A tryptophan on one of the target's helices sits in the middle of the site studied here, with leucines, glutamines and a phenylalanine around it. The target is a putative pre-16S rRNA nuclease from Gammaproteobacteria, possibly a single domain of it, and the binder is a 93-residue minibinder. None of these binders has been made or tested, so every structure and binding effect is a prediction.

Target sequence: MVWRGRPLVTEQPATLLAFDYGEASIGVAVGQTLTCTANPLGCVRVKQHRPQWHLIDQFISTWQPDALVVGVPVHMDGSEQPMTHAARRFMKKLEQRFSLPVHASDERLSTREAQSRLEELNRPHDSDDPIAAQIILEGWLANQGSTP

Starting binder: SERYYRRVKRRLKKAAGQMANVVEFIESQKGSRNPRIRREARRLAREAERSVSGMKTDDEESVLELLDKWDDLMIKADGLMVEVSEAEEDDDD

The two are predicted to dock like this:
Amino acid sequence: MVWRGRPLVTEQPATLLAFDYGEASIGVAVGQTLTCTANPLGCVRVKQHRPQWHLIDQFISTWQPDALVVGVPVHMDGSEQPMTHAARRFMKKLEQRFSLPVHASDERLSTREAQSRLEELNRPHDSDDPIAAQIILEGWLANQGSTP
Amino acid sequence: SERYYRRVKRRLKKAAGQMANVVEFIESQKGSRNPRIRREARRLAREAERSVSGMKTDDEESVLELLDKWDDLMIKADGLMVEVSEAEEDDDD
């Protein structure tokens, strides 16, 4: 079944932040619906299961996004895993803290693609978290451009 | 098209508000006691000023170029904000 619901992005341009949630760090990227582009921003450290919320606050303050996107990992067969639940809890915390719409995006292969991009750029040792977040947001933007 | 151009102009209006916040932050850091932060803030302030002094908003391509330039500046300002936050954490102890 192909999802054919109303587009979440209207004719008005929107700025989005995307998050690649992880137990040690969270990758962050920004995107613009007008140009269908995303750029990596950086990482937020997670200490003892607590993100550095002050850095997330700063990203929100800079970009004033209209909505947020979180990559939600599932098994390749679509079944949920422990990180799926952790990502969904993070989504709820984002919604509670910022009062913004928070959307889930499928991230099943984003880390592998991010590492491949870094290898192609001759930067195999850089963090792949912001690149993974960029890929998540690129995928989300592409789906919003699809119409029945 | 006229529909797309109206969307570009609306994005520009939002971007101007975003840039105003970013410029305010950059200006607040120009007197930083940390020489790396001070130097970067002054560099970004000059870059922001140049983007406005040469600004053209009378056609779609010019606005899109400006928006791209401003997005790049905002990404750099995020880097400065993280550096400032980390420096303050080190000083608190």
């Amino acid at each position: 079944m192909v999802w054919r619901g109303r587009p979440l992005v209207t004719e008005q341009p929107a700025t989005l932040l995307a998050f690649d949630y992880g137990e040690a760090s969270i990758g962050v990227a920004v995107g613009q619906t007008l140009t269908c582009t995303a750029n990596p921003l950086g990482c937020v450290r997670v200490k003892q299961h607590r993100p550095q919320w002050h850095l997330i606050d700063q990203f929100i303050s800079t970009w004033q996004p209209d909505a947020l996107v979180v990559g939600v990992p599932v098994h390749m067969d679509g079944s949920e895993q422990p990180m799926t639940h952790a990502a969904r809890r993070f989504m709820k915390k984002l919604e509670q803290r910022f009062s913004l719409p928070v959307h889930a995006s499928d991230e099943r292969l984003s880390t592998r693609e991010a590492q491949s991009r870094l290898e192609e750029l001759n930067r195999p040792h850089d963090s792949d978290d912001p690149i993974a977040a960029q890929i998540i947001l690129e995928g989300w933007l592409a789906n919003q451009g699809s119409t029945p | 098209s006229e529909r797309y151009y109206r969307r570009v102009k609306r994005r520009l209006k939002k971007a101007a508000g975003q840039m105003a916040n970013v410029v305010e932050f950059i200006e607040s850091q120009k007197g930083s006691r940390n020489p790396r932060i001070r130097r970067e803030a002054r560099r970004l302030a000059r870059e922001a000023e140049r983007s406005v002094s040469g600004m053209k908003t009378d056609d779609e391509e010019s606005v899109l170029e400006l928006l791209d330039k401003w997005d790049d500046l905002m990404i750099k300002a995020d880097g400065l904000m993280v550096e400032v936050s980390e420096a303050e954490e080190d000083d608190d102890d």

The binder meets the target through its first and third helices. Each candidate carries substitutions in the binder and is compared with the reference, the best design up to that point.

## Candidate 1

Is Arg3Leu/Val22Ile/Ile75Met predicted to be affinity-enhancing, affinity-reducing or neutral?

Result: Strongly affinity-reducing in the prediction. No reliable bound arrangement emerges. In the reference, Arg3 forms a salt bridge with target Glu11, Val22 grazes target Thr62, and Ile75 rests against target Asn39, Leu41 and Trp63. Leucine cannot form that bridge, and flexible methionine may fit less snugly than isoleucine, but the effects cannot be separated.

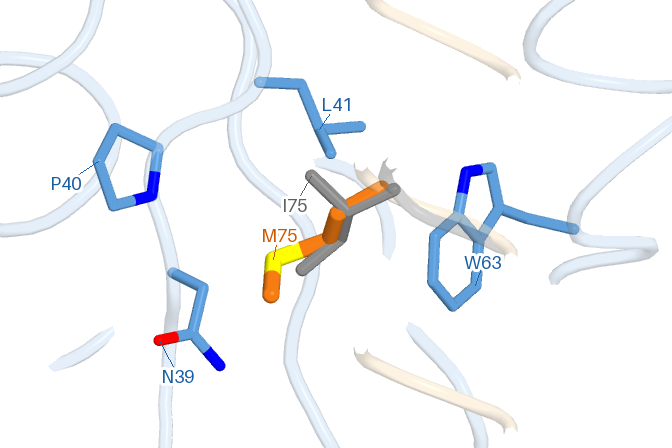
Ile75Met near target Asn39, Leu41 and Trp63, with the old side chain gray, the new one orange and target residues blue. These views use one predicted model apiece and draw its polar contacts as dashes; the text goes by what most predictions agree on, which may be fewer bonds.

## Candidate 2

Does Lys14Asn push the modelled affinity up or down?

Result: Down, by a wide margin. Lys14, on the first helix, forms a salt bridge with target Asp66 and a hydrogen bond to the backbone of target Gln64. With asparagine, the binder has no dependable placement. The shorter, uncharged side chain probably cannot stand in for lysine at this acidic loop.

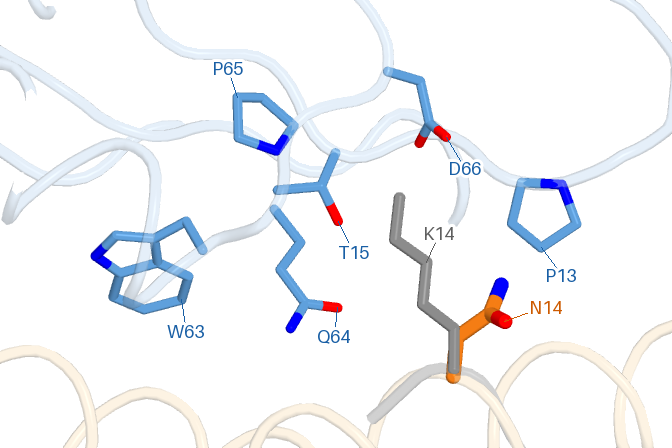
Lys14Asn overlaid on the reference pose, near target Gln64 and Asp66.

## Candidate 3

What would you anticipate for binding from Arg3Asp/Leu64Ile/Leu67Glu?

Result: A large predicted decline. The model cannot settle on a complex. Aspartate puts a negative charge where Arg3 pairs with target Glu11, and glutamate puts another near the hydrophobic target Leu34, which binder Leu64 and Leu67 brush from the third helix. Either mismatch could contribute.

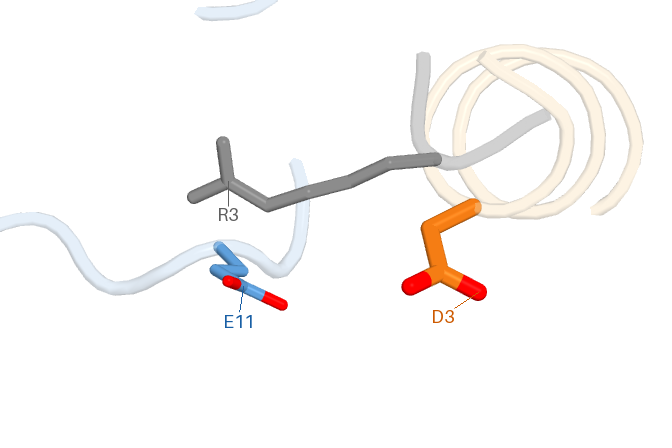
Arg3Asp overlaid on the reference pose, near target Glu11.

## Candidate 4

Does Arg11Gln strengthen the binder's predicted hold on the target?

Result: No, binding is expected to get much weaker. Arg11, on the first helix, lies against target Pro13 and Leu34 and hydrogen-bonds to target Gln32. Glutamine keeps the bond and the Leu34 contact but lets go of Pro13. Binder Arg7 gains contact with target Leu34, while binder Gln18 loses its hydrogen bond to target Thr15. These modest shifts hardly explain so large a drop.

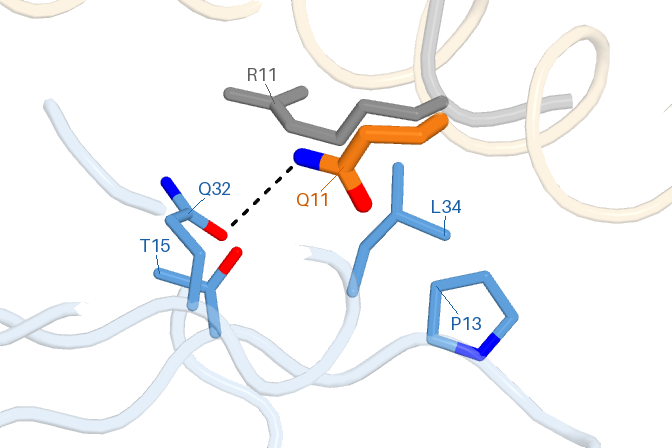
Arg11Gln among target Pro13, Thr15, Gln32 and Leu34.

## Candidate 5

Is modelled binding preserved, improved or reduced after Val8Leu/Leu67Arg/Ile75Leu?

Result: Greatly reduced, by prediction. The candidate has no trustworthy pose. In the reference, Val8 sits against target Leu34 and Leu67 skims it, so the substitutions bring extra bulk and a charge to that hydrophobic spot. Leucine at 75 also changes the shape offered to target Leu41 and Trp63. Which change matters most is unclear.

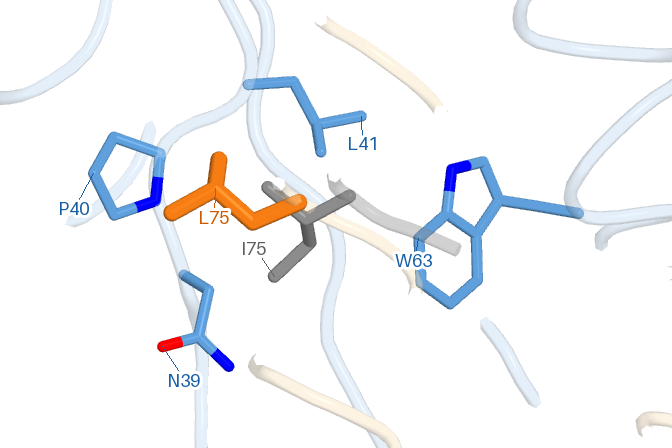
Ile75Leu overlaid on the reference pose, near target Asn39, Leu41 and Trp63.

## Candidate 6

How would you classify the effect of Tyr4Ile/Arg10Asn/Ile75Tyr on predicted affinity?

Result: Sharply affinity-reducing, as computed. The binder's position becomes uncertain. Tyr4 covers target Leu34 and Arg10 runs along target Gln12 and Pro13, and both replacements are shorter. Tyrosine at 75 may instead be too large beside target Leu41 and Trp63. Every candidate that alters Ile75 also alters other positions, so its own role remains unproven.

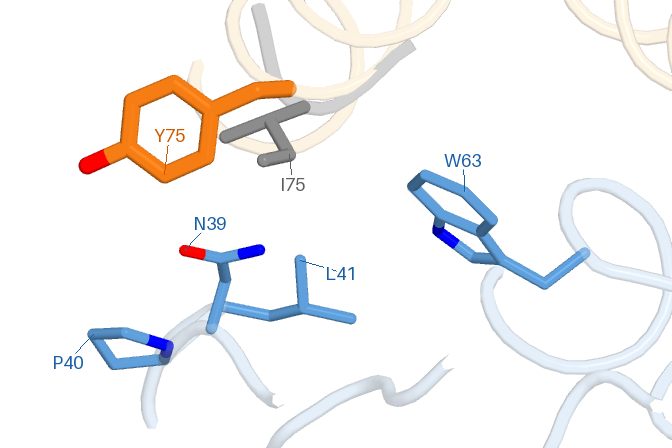
Ile75Tyr near target Asn39, Pro40, Leu41 and Trp63.

## Candidate 7

In your opinion, does Arg11Lys move the computed affinity up or down?

Result: Far down, the model predicts. Lysine keeps the positive charge, yet no credible complex forms. Charge alone is evidently not enough here. Arginine's flat, branched tip may be better at combining a hydrogen bond to target Gln32 with contact along target Pro13 and Leu34.

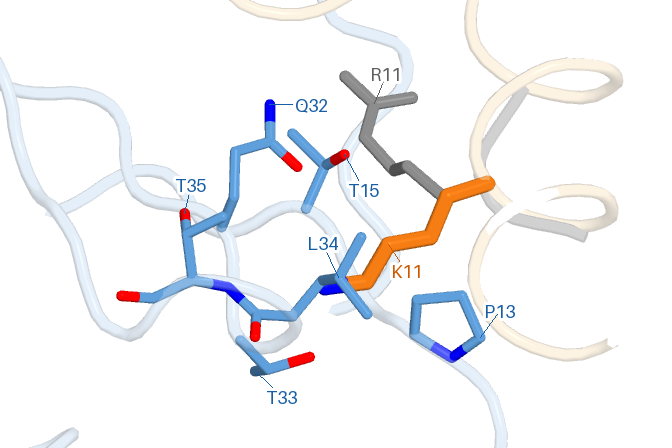
Arg11Lys overlaid on the reference pose, near target Pro13, Gln32 and Leu34.

## Candidate 8

If you tried Arg11Met/Leu67Phe/Val82Thr, what would you expect for binding?

Result: A steep predicted decline. The docking is unresolved. Methionine lacks the hydrogen-bond donors that Arg11 offers target Gln32. Phenylalanine adds bulk near target Leu34, and threonine adds a hydroxyl where Val82 lightly meets target Leu55. Losing the hydrogen bond is one plausible cause among several.

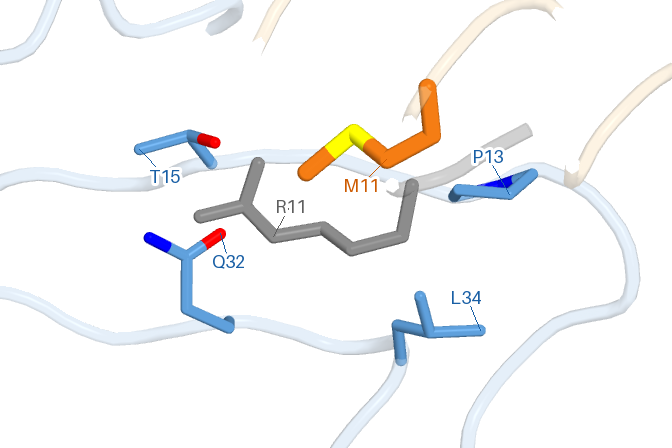
Arg11Met among target Pro13, Thr15, Gln32 and Leu34.

## Candidate 9

Does Met74Ile tighten the binder's modelled grip?

Result: No, predicted binding becomes far weaker. Met74, on the third helix, leans on target Trp63, and with isoleucine the model finds no convincing fit. A stiffer, branched side chain may adapt poorly to the ring in this reference's particular arrangement.

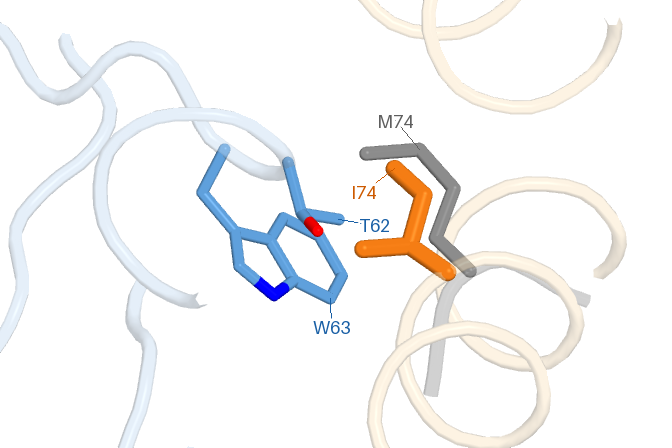
Met74Ile overlaid on the reference pose, near target Thr62 and Trp63.

## Candidate 10

Following Arg7Asp/Val8Tyr/Ser85Tyr, is expected binding preserved, improved or reduced?

Result: Reduced, according to the prediction. Position 7 trades contact with target Glu11 for target Pro13, while Tyr8 stays on target Leu34. Tyr85 lies against target Gln52 and His54 but gives up serine's hydrogen bond to His54. Binder Gln18 also loses its bond to target Thr15 and its packing with target Trp63, suggesting that changes at the edges disturb the center.

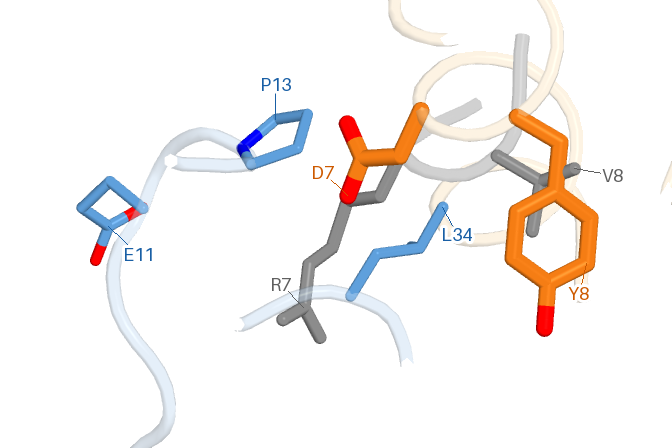
Arg7Asp/Val8Tyr near target Glu11, Pro13 and Leu34.

## Candidate 11

Would you class Asn21Arg as enhancing, reducing or neutral for predicted affinity?

Result: Heavily affinity-reducing in the model. Asn21, on the first helix, has only glancing contact with target Ser61 and Gln64, yet arginine leaves the binder without a reliable placement. There may be too little room for a long, charged side chain, although such light contacts do not establish the cause.

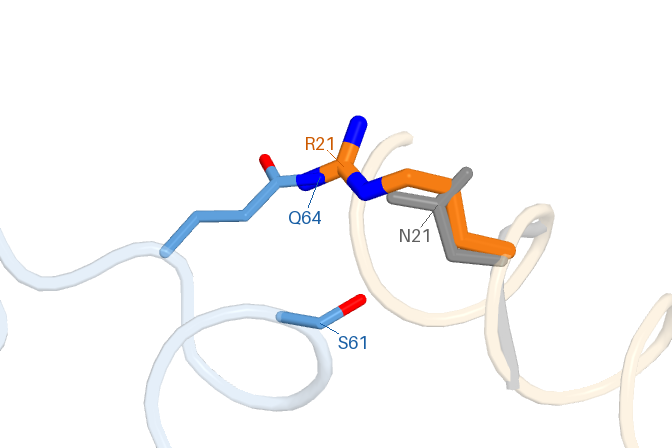
Asn21Arg overlaid on the reference pose, near target Ser61 and Gln64.

## Candidate 12

Which way does Asp71Asn push the modelled affinity?

Result: Up, by prediction. Asp71, on the third helix, just reaches target Gln32 and Trp63, and asparagine is similarly light against target Asn39 and Trp63. The gains appear elsewhere: binder Arg11 now also packs with target Gln32, and binder Asn21 nestles against target Thr62 and hydrogen-bonds to its backbone. Binder Ile75 loses contact with target Trp63.

Removing a negative charge from these uncharged surroundings may let the helices settle more closely. Asp71Asn is carried forward, and this candidate becomes the reference.

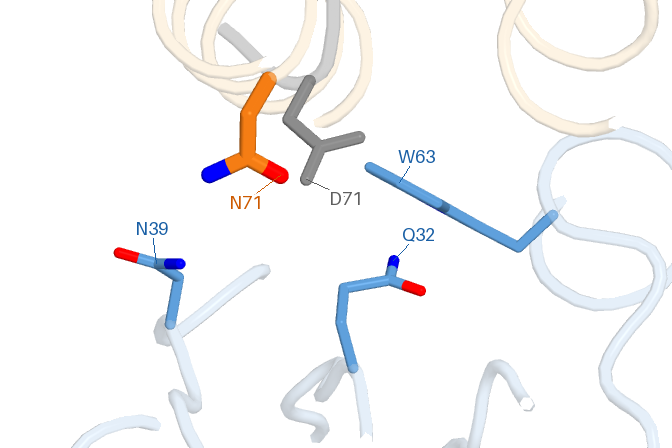
Asp71Asn near target Gln32, Asn39 and Trp63.

## Candidate 13

What outcome for binding would you anticipate from Met81Ile?

Result: A major predicted decline. Met81, on the third helix, stretches across target Gln58 and Thr62. The isoleucine version has no well-defined bound position, perhaps because its shorter, branched side chain cannot span that stretch of the target's helix.

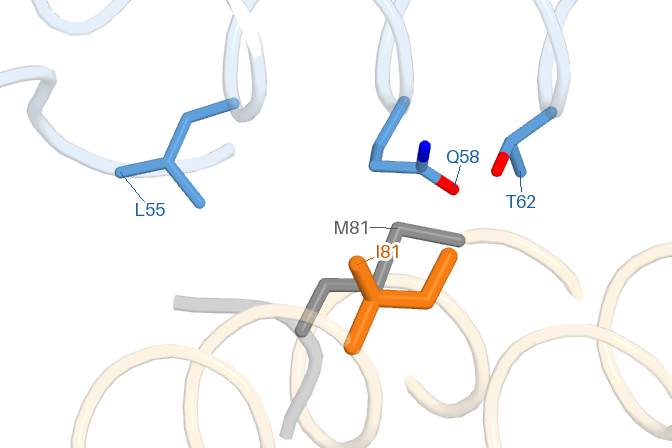
Met81Ile near target Leu55, Gln58 and Thr62.

## Candidate 14

Does Arg11Gln/Val22Ala/Met74Ile strengthen the predicted hold on the target?

Result: Yes, modelled binding strengthens. Gln11 keeps the hydrogen bond to target Gln32 and the contact with target Leu34, though it sheds arginine's packing with Pro13 and Gln32. Ala22 grazes target Thr62 as valine does, and Ile74 takes methionine's place against target Trp63. Binder Asn71 now hydrogen-bonds to target Gln32 and rests on Trp63, and binder Ile75 gains contact with target Leu41.

Arg11Gln and Met74Ile each fare badly alone in the starting design, so context matters. Asn71, the smaller Ala22 or the pairing itself may accommodate them, and no single substitution can take the credit. All three are carried forward in the new reference.

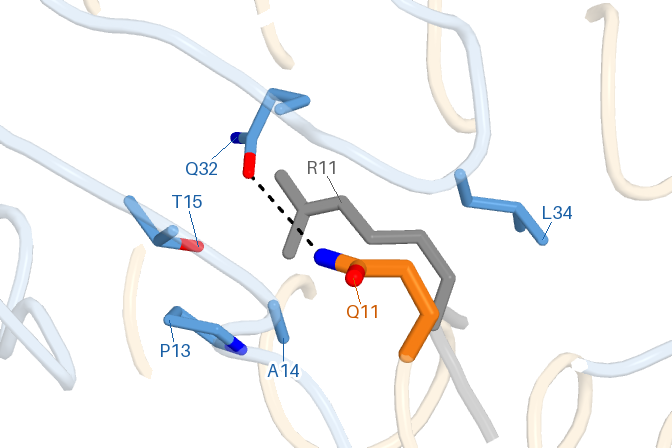
Arg11Gln near target Pro13, Thr15, Gln32 and Leu34.

## Candidate 15

Is computed binding preserved, improved or reduced by Arg10Pro/Gln18Leu/Asp78Phe?

Result: Severely reduced in the prediction. Leu18 touches target Thr15, Trp63 and Gln64 but cannot make glutamine's hydrogen bonds to Thr15 and the Trp63 backbone. Phe78 stays against target Leu41 and Phe59 and replaces aspartate's hydrogen bond to Trp63 with nonpolar contact.

Position 10 remains peripheral, but proline may distort the first helix. Binder Tyr4 and Val8 both leave target Leu34, and binder Asn21 loses a bond to the backbone of target Ser61. The added hydrophobic contact apparently does not offset these combined losses.

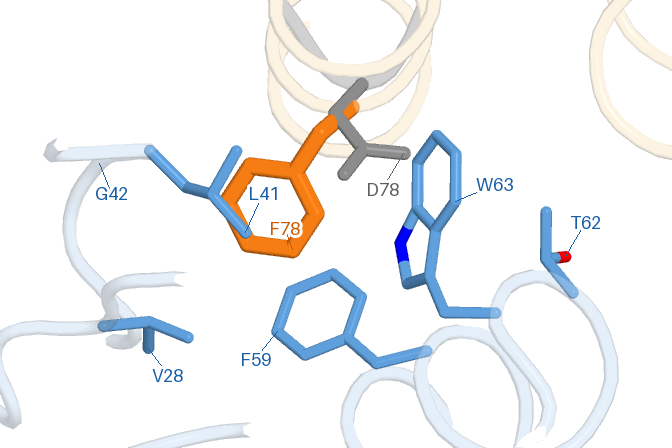
Asp78Phe near target Leu41, Phe59, Thr62 and Trp63.

## Candidate 16

Is Arg3Phe expected to be affinity-enhancing, affinity-reducing or neutral?

Result: Neutral, as predicted. In the current reference, Arg3 no longer has a lasting contact with the target, and phenylalanine only brushes target Glu11. This end of the first helix now seems to contribute little. The substitution is not kept.

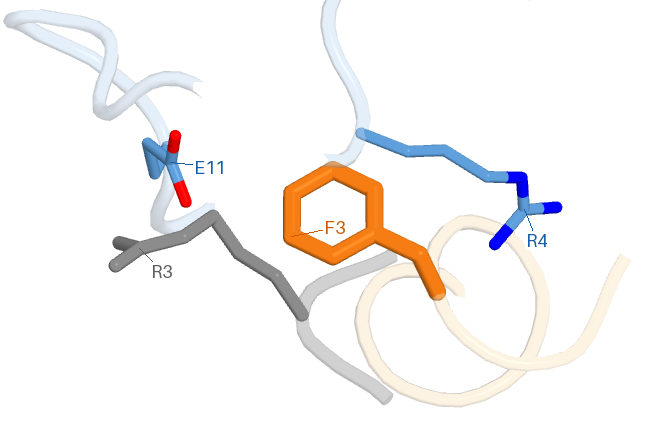
Arg3Phe near target Arg4 and Glu11, with the reference overlaid on the candidate's pose.

## Candidate 17

Do you think Arg3Lys/Ala22Met/Ile74Leu sends the modelled affinity up or down?

Result: Down steeply, in the prediction. The binder adopts a different pose. Position 3 stays clear of the target, Met22 skims target Asn39 instead of Thr62, and Leu74 meets target Thr35 instead of Trp63. Extra bulk at 22 or the altered shape at 74 may dislodge the binder from the tryptophan.

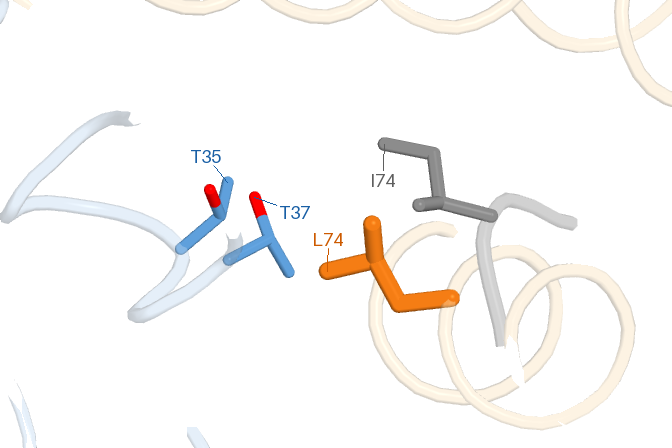
Ile74Leu near target Thr35 and Thr37, with the reference overlaid on the candidate's pose.

## The final design

The best design is candidate 14, which carries Arg11Gln/Val22Ala/Asp71Asn/Met74Ile relative to the start. Its predicted binding is far better than the starting binder's, and its interface is modelled with confidence.

Final binder: SERYYRRVKRQLKKAAGQMANAVEFIESQKGSRNPRIRREARRLAREAERSVSGMKTDDEESVLELLDKWNDLIIKADGLMVEVSEAEEDDDD

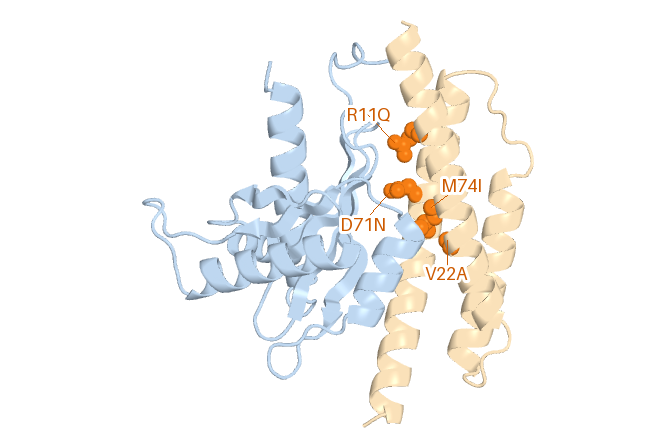
The final complex, with the target pale blue, the binder pale orange and the side chains that differ from the start as orange spheres.

## What does this target want from a binder?

The predictions favor surrounding target Trp63 with both nonpolar and polar partners. Binder Ile74 and Ile75 supply hydrophobic contact, Gln18 and Asp78 hydrogen-bond to it, and Asn71 lies against it. Neutral amides at binder positions 11 and 71 together engage target Gln32, with a small alanine at binder position 22.

Along the first helix, the models favor Tyr4, Arg7 and Val8 covering target Leu34, a long, positive Lys14 for target Asp66, and a compact Asn21 bonding to the backbone of target Ser61 and Thr62. Along the third, the long Met81 lies on target Gln58 and Phe59, Val82 meets target Leu55, Ser85 bonds to target His54, and Glu89 pairs with target Arg45.

In the backgrounds tried, the predictions disfavor asparagine at binder position 14, lysine at 11, arginine at 21 and isoleucine at 81, and they prefer asparagine to aspartate at 71. Less certainly, since the evidence comes from combined substitutions, they argue against charges at 67, proline at 10, a bulky residue at 22, and hydrophobic replacements for the hydrogen-bonding residues at 18 and 78. They favor Gln11 and Ile74 only in combination, alongside Ala22 and Asn71.